# Minibinder variants against a CheW-like domain-containing protein

The target was a CheW-like domain-containing protein from Oceanospirillales.

Target sequence: MSTPFELLLDLDQRARANSDGLPAQQDLKQYWSGVGFSLAGERCVAPLSEVAEILHVPDSITLVPGVKSWMKGVANSRGRLLLVMDLGEFLGLEPSSASTTRRILVLEQGDLICGLIVDGVQGMQHFEADTFSDCIPASTSEALQPFLAGSYQREASYLVFSLFTLAEHASFMQVALETA

Starting binder sequence: NRRERLERFRVGMYLILVIAYDKLGDDEQTEYWTRKAENLIRSVYRRTKSEENKRHLEFMQKLLDKFVAEYEKRKQ

The predicted pose of the binder on its target:
Amino acid sequence: MSTPFELLLDLDQRARANSDGLPAQQDLKQYWSGVGFSLAGERCVAPLSEVAEILHVPDSITLVPGVKSWMKGVANSRGRLLLVMDLGEFLGLEPSSASTTRRILVLEQGDLICGLIVDGVQGMQHFEADTFSDCIPASTSEALQPFLAGSYQREASYLVFSLFTLAEHASFMQVALETA
Amino acid sequence: NRRERLERFRVGMYLILVIAYDKLGDDEQTEYWTRKAENLIRSVYRRTKSEENKRHLEFMQKLLDKFVAEYEKRKQ
């Protein structure tokens, strides 16, 4: 479990390593942090900058007629309307855990707040930057692969799942309202 | 094109918000998001060079027009 101070240090080191227009001047001992989550039995991690917050699945969701089933509807979250989508269902994957462990990863895209239901969230995860690989384990579900940026190795492989890549994916956009 | 994919995402989500706020009975928000959706569709339509994207935006505009027509009938 990370303290707020450790999180700030990790974000700062990652930001310096990725600064535009500046050559990397640090040794390879740098850290990367993300939000650990599970999806269909896979161990995933979302880049920290892509996750605005983590929420419990709301007790009630207002259904929106004429959309795909994975677009669950909307819920009030602290006075803002959250667009709730079931990520596993969108990907055609079966849930790997009981509904009580499900959580929502929130991403913000301009004036939209979008909630992605996942099977569970393990919170902040930290990795040494030199354990990164752009190779994906052969056992990885095919449905996840378009959204994976690589993996980090620690006690196991963590698949780096980009929420921004998901939001940009053509099939994600084309199927949301086809039946409306 | 990454920009156009993000714009398609936003158009779709704006339409979902329009429908959701109407179902919740919030006319101010329904009308607000309707205007945002119309403005975004028009803006992307003028800029895009993709015929596929143009057809998609025409479909989205048709859906929004149908919604607005039915919405205005309910408010008379």
């Amino acid at each position: 479990m990370s303290t707020p101070f450790e999180l700030l240090l990790d974000l700062d080191q990652r930001a310096r390593a990725n600064s535009d227009g500046l050559p990397a001047q640090q040794d390879l001992k740098q850290y990367w942090s993300g939000v650990g989550f599970s999806l269909a039995g896979e161990r995933c991690v979302a880049p920290l900058s892509e996750v605005a917050e983590i929420l419990h699945v709301p007790d009630s969701i207002t259904l929106v007629p004429g959309v795909k089933s994975w677009m669950k509807g909307v819920a009030n979250s602290r006075g803002r309307l959250l667009l709730v989508m079931d990520l596993g269902e969108f990907l055609g994957l079966e849930p790997s855990s009981a509904s009580t462990t499900r959580r929502i990863l929130v991403l913000e895209q301009g004036d939209l707040i979008c909630g992605l239901i996942v099977d569970g969230v393990q919170g902040m995860q930290h990795f040494e930057a030199d354990t990164f690989s752009d190779c994906i384990p052969a056992s990885t579900s095919e449905a996840l692969q378009p959204f994976l940026a690589g993996s980090y190795q620690r006690e196991a492989s963590y698949l780096v799942f980009s929420l921004f890549t998901l939001a940009e994916h053509a099939s994600f956009m084309q199927v949301a309202l086809e039946t409306a | 094109n990454r920009r156009e994919r993000l714009e398609r995402f936003r158009v779709g989500m704006y339409l979902i918000l329009v429908i959701a706020y109407d179902k919740l009975g919030d006319d101010e928000q329904t009308e607000y998001w309707t205007r945002k959706a119309e403005n975004l569709i028009r803006s992307v339509y003028r800029r895009t060079k993709s015929e596929e994207n143009k057809r998609h935006l025409e479909f989205m505009q048709k859906l929004l027009d149908k919604f607005v027509a039915e919405y205005e009938k309910r408010k008379q």

All structures and effects reported here were computed with a predictive model, not measured.

## 1. I19L

Ile19, in helix 1 of the binder, lay against target Val64 and Pro65. Predicted binding was stronger with leucine, and this mutant became the working design.

Leu19 kept only the Val64 contact. Elsewhere, binder Leu6, Arg8 and Met13 reached target Ala167, Ala170 and Cys114, respectively, while binder Arg10 lost its salt bridge to target Asp111 and binder Leu24 left target Leu81. Moving the side-chain branch away from the backbone may have let the helix settle differently.

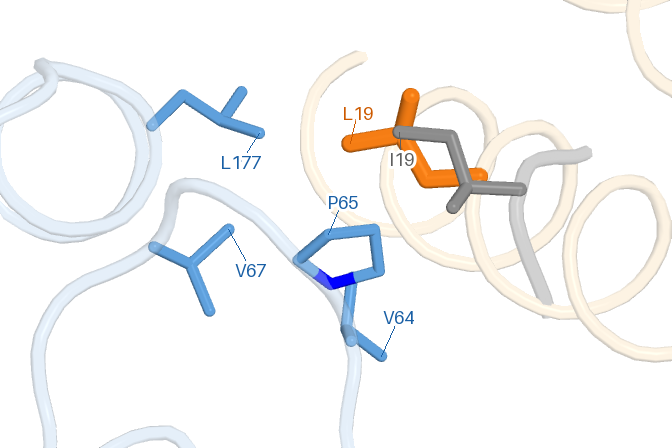
I19L near target Val64, Pro65 and Val67, with the old side chain in gray, the new one in orange and target residues in blue. These views use one predicted model apiece and draw its polar contacts as dashes; the text counts only contacts that most of the models share.

## 2. L6K+G12N

In binder helix 1, Leu6 touched target Ala167 and Glu168, and Gly12 grazed target Met173 and Leu177. The mutant ranked far lower than the working design and was set aside.

The binder shifted on the target. Lys6 retained only Glu168, Asn12 brushed target Gln174, and binder Phe9 and Met13 lost target Gln109 and Cys114, respectively. Either a charge replacing a nonpolar contact or added bulk at the glycine could have displaced the helix.

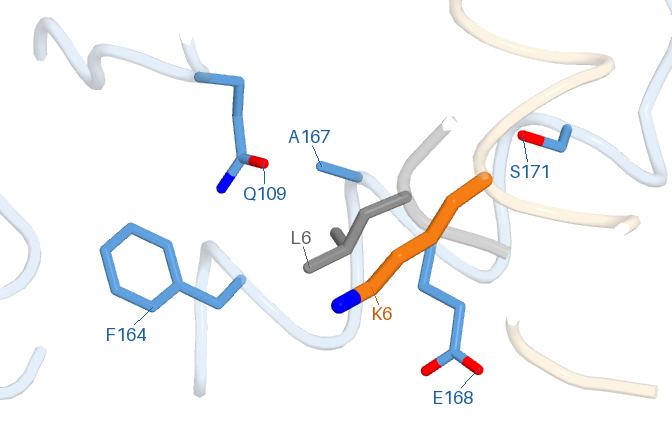
L6K with target Gln109, Ala167 and Glu168.

## 3. Y14F+K36R

Binder Tyr14, in helix 1, hydrogen-bonded to target Asp111 and touched target Leu112. Lys36, in binder helix 2, formed a salt bridge with the same aspartate. Together the substitutions were predicted to be deleterious, and neither was kept.

Arg36 preserved the salt bridge and Phe14 still met Leu112, but the hydrogen bond was gone. The missing hydroxyl was the likelier cause, although it was not tested alone.

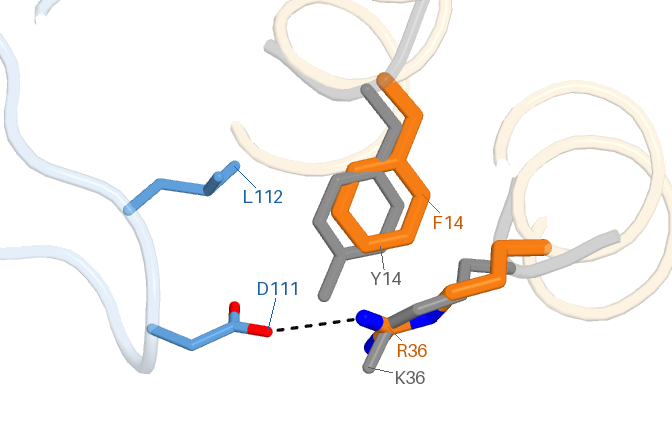
Y14F+K36R beside target Asp111 and Leu112.

## 4. R10H+I16V

On binder helix 1, Arg10 touched target Gln109, while Ile16 sat in a hydrophobic patch formed by target Val64, Met71, Leu83 and Leu177. This mutant was expected to be a much stronger binder, and both substitutions entered the working design.

His10 hydrogen-bonded to the Gln109 backbone and rested against that residue and target Leu112. Val16 stayed in the patch, exchanging Leu177 for target Val175, which binder Met13 also reached. The new hydrogen bond, a better fit of the smaller valine, or both could explain the gain.

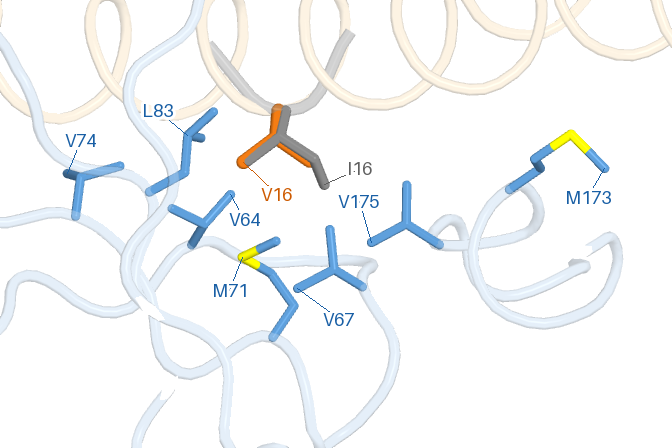
I16V among target Val64, Met71, Leu83 and Val175.

## 5. L24D

Leu24, late in binder helix 1, contacted target Thr62 and Leu81. With aspartate there, predicted binding was much weaker, so leucine stayed.

Asp24 made no lasting contact with the target. A short, charged side chain probably could not cover Leu81 as leucine had, and holding a carboxylate against a nonpolar surface carries the cost of stripping away its water.

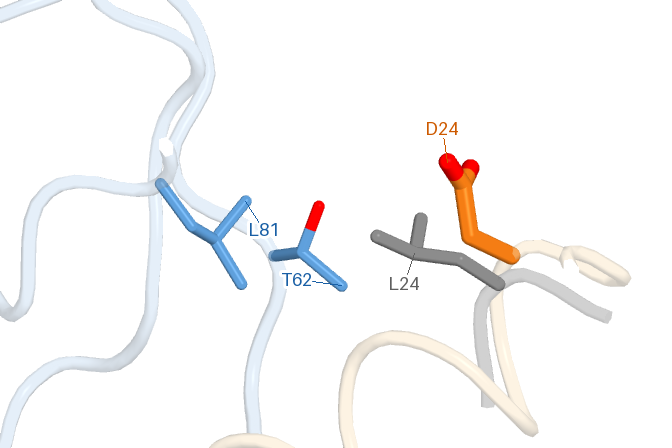
L24D next to target Thr62 and Leu81.

## 6. R5L+K23E

Near opposite ends of binder helix 1, Arg5 formed a salt bridge with target Glu168, and Lys23 touched target Thr62 and hydrogen-bonded to the backbone of target Leu63. The pair was predicted to be neutral and was not carried forward.

Leu5 lay against Glu168 and target Met173, and Glu23 moved to target Pro65. The lost polar interactions may have been worth little, or the new contacts may have offset them.

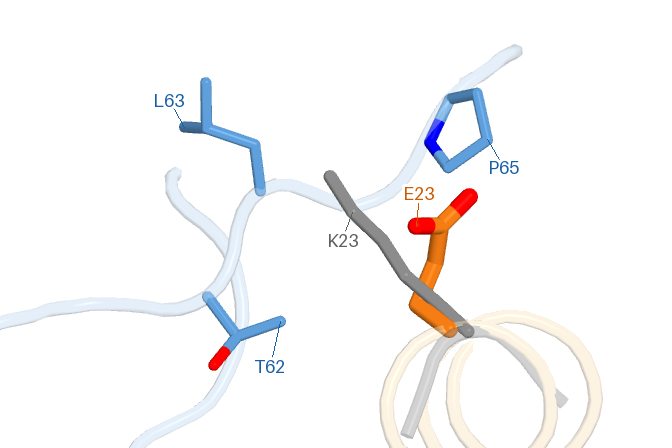
K23E alongside target Thr62, Leu63 and Pro65.

## 7. Y14K+W33Y

Binder Tyr14 hydrogen-bonded to target Asp111 and covered it and target Leu112. Trp33, in binder helix 2, also leaned on Asp111. The mutant ranked far lower, leaving the working design unchanged.

Lys14 formed a salt bridge with Asp111 but gave up Leu112, and Tyr33 hardly reached the target. Binder His10 also lost its backbone hydrogen bond, and binder Val16 left target Val64. A new charge pair apparently could not replace the broad aromatic contacts around Asp111.

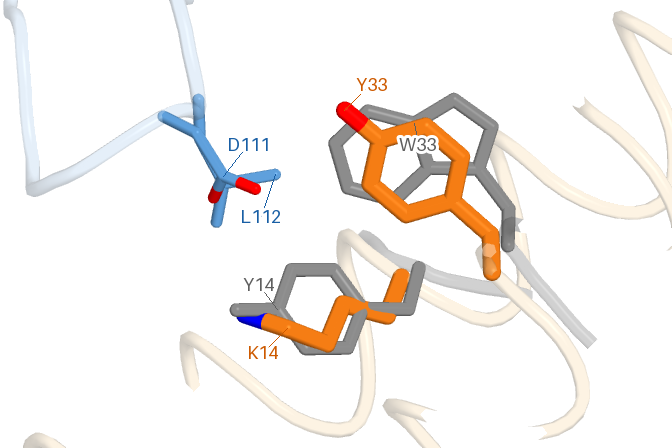
Y14K+W33Y with target Asp111 and Leu112.

## 8. R5N+K23Y

Binder Arg5 was paired with target Glu168, and binder Lys23 engaged target Thr62 and the Leu63 backbone. This combination was expected to give a weaker binder and was dropped.

Asn5 traded the salt bridge for a hydrogen bond to the Glu168 backbone, while Tyr23 kept only Thr62. Mutant 6 had lost the same polar interactions without penalty, so the difference may lie in its compensating contacts with target Met173 and Pro65, which were absent here.

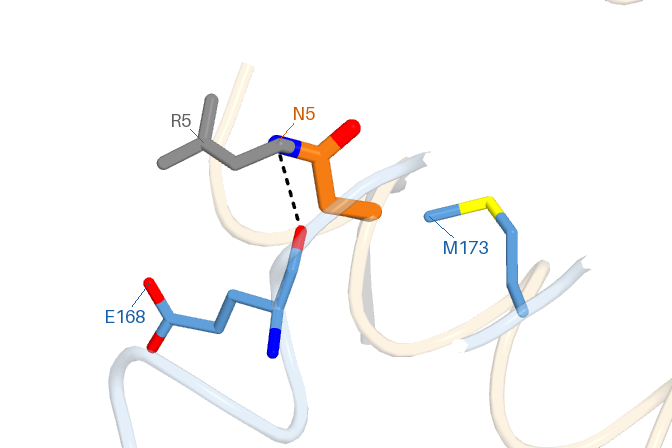
R5N near target Glu168 and Met173.

## 9. H10K+H56F

Binder His10 hydrogen-bonded to the backbone of target Gln109 and touched target Leu112. His56, in binder helix 3, only skimmed target Met173 and Gln174. Predicted binding was far weaker, and both histidines were retained.

Lys10 kept Leu112 but lost Gln109 entirely, while Phe56 remained marginal. This suggested position 10 as the main cause, consistent with arginine also lacking the hydrogen bond there, but an effect of H56F could not be excluded.

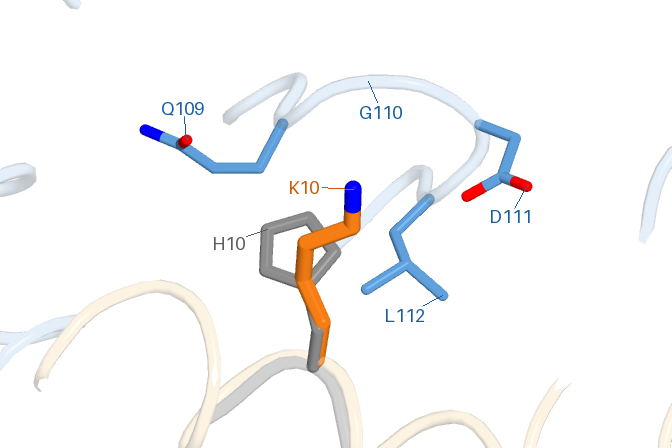
H10K beside target Gln109, Gly110, Asp111 and Leu112.

## 10. F9W+V16M

Phe9, in binder helix 1, nestled among target Leu112, Cys114, Ala167 and Phe172. Binder Val16 met target Val64, Met71, Leu83 and Val175. The substitutions were predicted to be strongly deleterious and were discarded.

The binder could not be placed reliably, so there were no contacts to interpret. Enlarging both side chains may have overfilled the hydrophobic core of the interface.

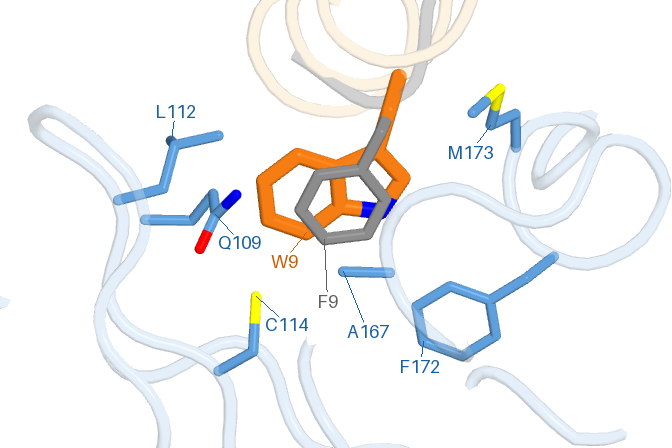
F9W with target Leu112, Cys114, Ala167 and Phe172.

## 11. V16F

Binder Val16, seated against target Val64, Met71, Leu83 and Val175, was changed alone. The mutant was expected to be a much weaker binder, and valine remained.

Phe16 lost Val175 and spread onto target Val67, Gly73 and Val74. Meanwhile, binder Leu17 lost target Leu81, and binder Lys23 lost target Thr62 and Leu63. The ring probably propped the helix away from the target, gaining contacts at its neighbors' expense.

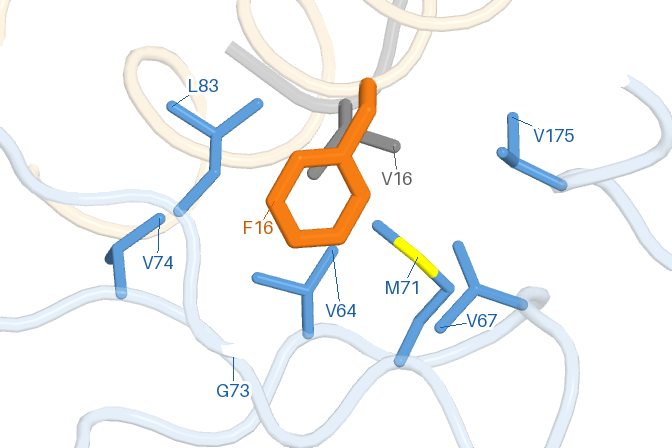
V16F among target Val64, Val67, Met71, Gly73, Val74 and Leu83.

## 12. R8Q+K36M

Arg8, in binder helix 1, lay on target Met173, and binder Lys36 formed its salt bridge with target Asp111. The mutant ranked about level with the working design and was not adopted.

Gln8 kept Met173, whereas Met36 scarcely reached Asp111. Binder Met13 and His56 picked up target Met85 and Met173, respectively. The salt bridge seemed dispensable, though these gains may have masked its loss.

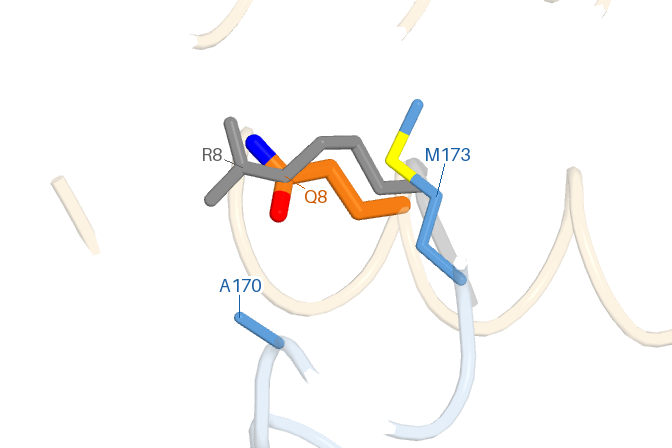
R8Q near target Ala170 and Met173.

## 13. F9H+F59Y

Binder Phe9 occupied the site lined by target Leu112, Cys114, Ala167 and Phe172, and Phe59, in binder helix 3, touched target Glu178. Predicted binding became much weaker, so neither substitution was kept.

His9 hydrogen-bonded to the Ala167 backbone and still met Phe172, but lost Leu112 and Cys114. Tyr59 left Glu178 and only grazed target Leu177. A smaller, polar ring likely suited the nonpolar site poorly, though the helix 3 change may have contributed.

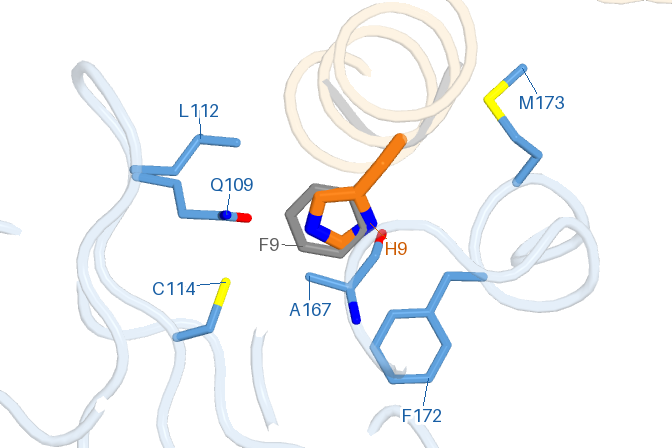
F9H amid target Leu112, Cys114, Ala167 and Phe172.

## 14. F9I+Y14F

Binder Phe9 again started against target Leu112, Cys114, Ala167 and Phe172, with binder Tyr14 hydrogen-bonded to target Asp111. This mutant ranked far lower and was set aside.

Ile9 kept only Phe172 from that site, turning to target Glu168 and Met173. Phe14 stayed against Asp111 and Leu112 without the hydrogen bond. The drop exceeded that of mutant 3, which also carried Y14F, hinting that isoleucine could not stand in for the ring, although the backgrounds differed.

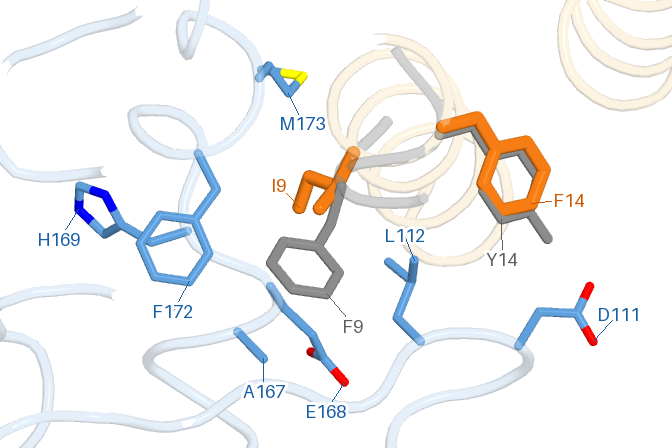
F9I+Y14F with target Asp111, Leu112, Glu168, Phe172 and Met173.

## 15. R8M+L15Y

In binder helix 1, Arg8 rested on target Met173, and Leu15 made only glancing contact with target Ala176. The pair was predicted to be beneficial and joined the working design.

Met8 kept Met173, and Tyr15 settled against Ala176. Binder His56 now also lay against Met173 and hydrogen-bonded to its backbone. A nonpolar partner for the methionine and a longer reach from position 15 may have secured this end of the target, but their shares could not be separated.

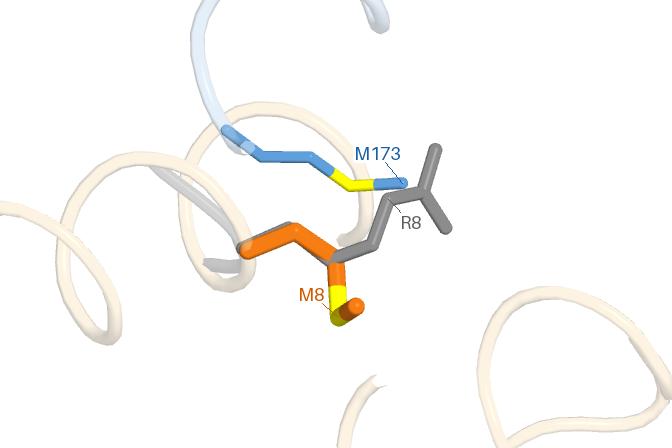
R8M beside target Met173.

## 16. Y21L+N53F

Tyr21, in binder helix 1, contacted target Leu81, while Asn53, in binder helix 3, was just within reach of target Met173. Predicted binding was essentially unchanged, and the working design stayed as it was.

Leu21 kept Leu81, and Phe53 rested on Met173. Binder Leu17 gained target Val74, but binder Leu24 lost Leu81. The gains and the loss may have cancelled.

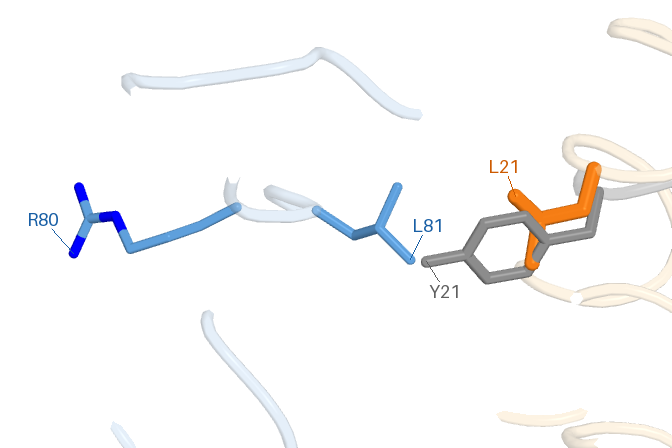
Y21L next to target Arg80 and Leu81.

## 17. V16K+W33R

Binder Val16 was surrounded by target Val64, Met71, Leu83 and Val175, and binder Trp33 lay against target Asp111. The mutant was expected to be a far weaker binder and was not kept.

Its position on the target was too uncertain to assign contacts. Burying a long, charged lysine in the hydrophobic patch was a plausible cause, possibly compounded by losing the tryptophan.

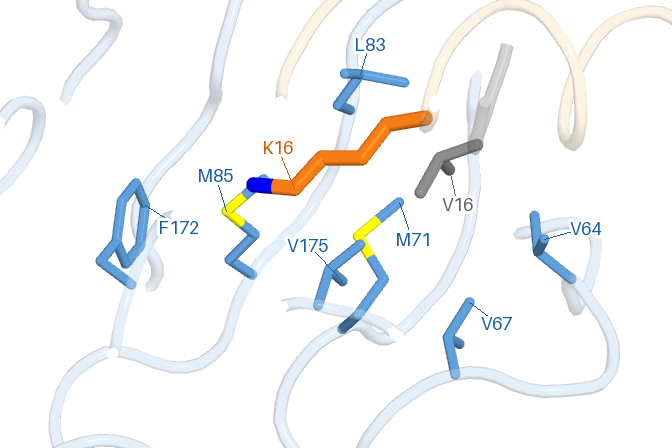
V16K among target Val64, Met71, Leu83 and Val175.

## The final design and what the target favors

The best design was mutant 15, which carried R8M+R10H+L15Y+I16V+I19L. It ranked far higher than the starting binder, and its interface was predicted with confidence.

Final binder sequence: NRRERLEMFHVGMYYVLVLAYDKLGDDEQTEYWTRKAENLIRSVYRRTKSEENKRHLEFMQKLLDKFVAEYEKRKQ

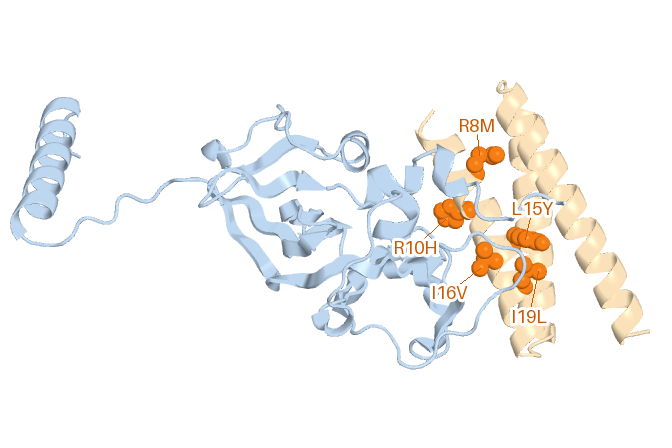
The whole final complex, with the target in pale blue, the binder in pale orange and side chains that differ from the start as orange spheres.

The predictions favored a binder whose first helix laid closely fitted nonpolar side chains along the target's hydrophobic surface. They preferred phenylalanine at binder position 9, against target Leu112, Cys114, Ala167 and Phe172, and a compact valine at 16, against target Val64, Met71, Leu83 and Val175. Leucine was favored at 19, beside target Val64, and at 24, over target Thr62 and Leu81. Binder Met13, Leu17 and Ala20 completed this face but were never varied.

At the target loop around Asp111, the predictions favored rings that also formed hydrogen bonds: binder His10 to the target Gln109 backbone and binder Tyr14 to target Asp111, with binder Trp33 alongside. Binder Met8 and Tyr15 were favored as a pair near target Met173 and Ala176. Binder positions 21, 36 and 53 tolerated some change, and 5 and 23 did so in one of two combinations.

The predictions argued against bulk or charge at binder position 16, aspartate at 24, the L6K+G12N pair, and replacing Phe9, His10 or Tyr14. Only I19L, L24D and V16F were tested alone, so the other preferences were inferred from paired substitutions.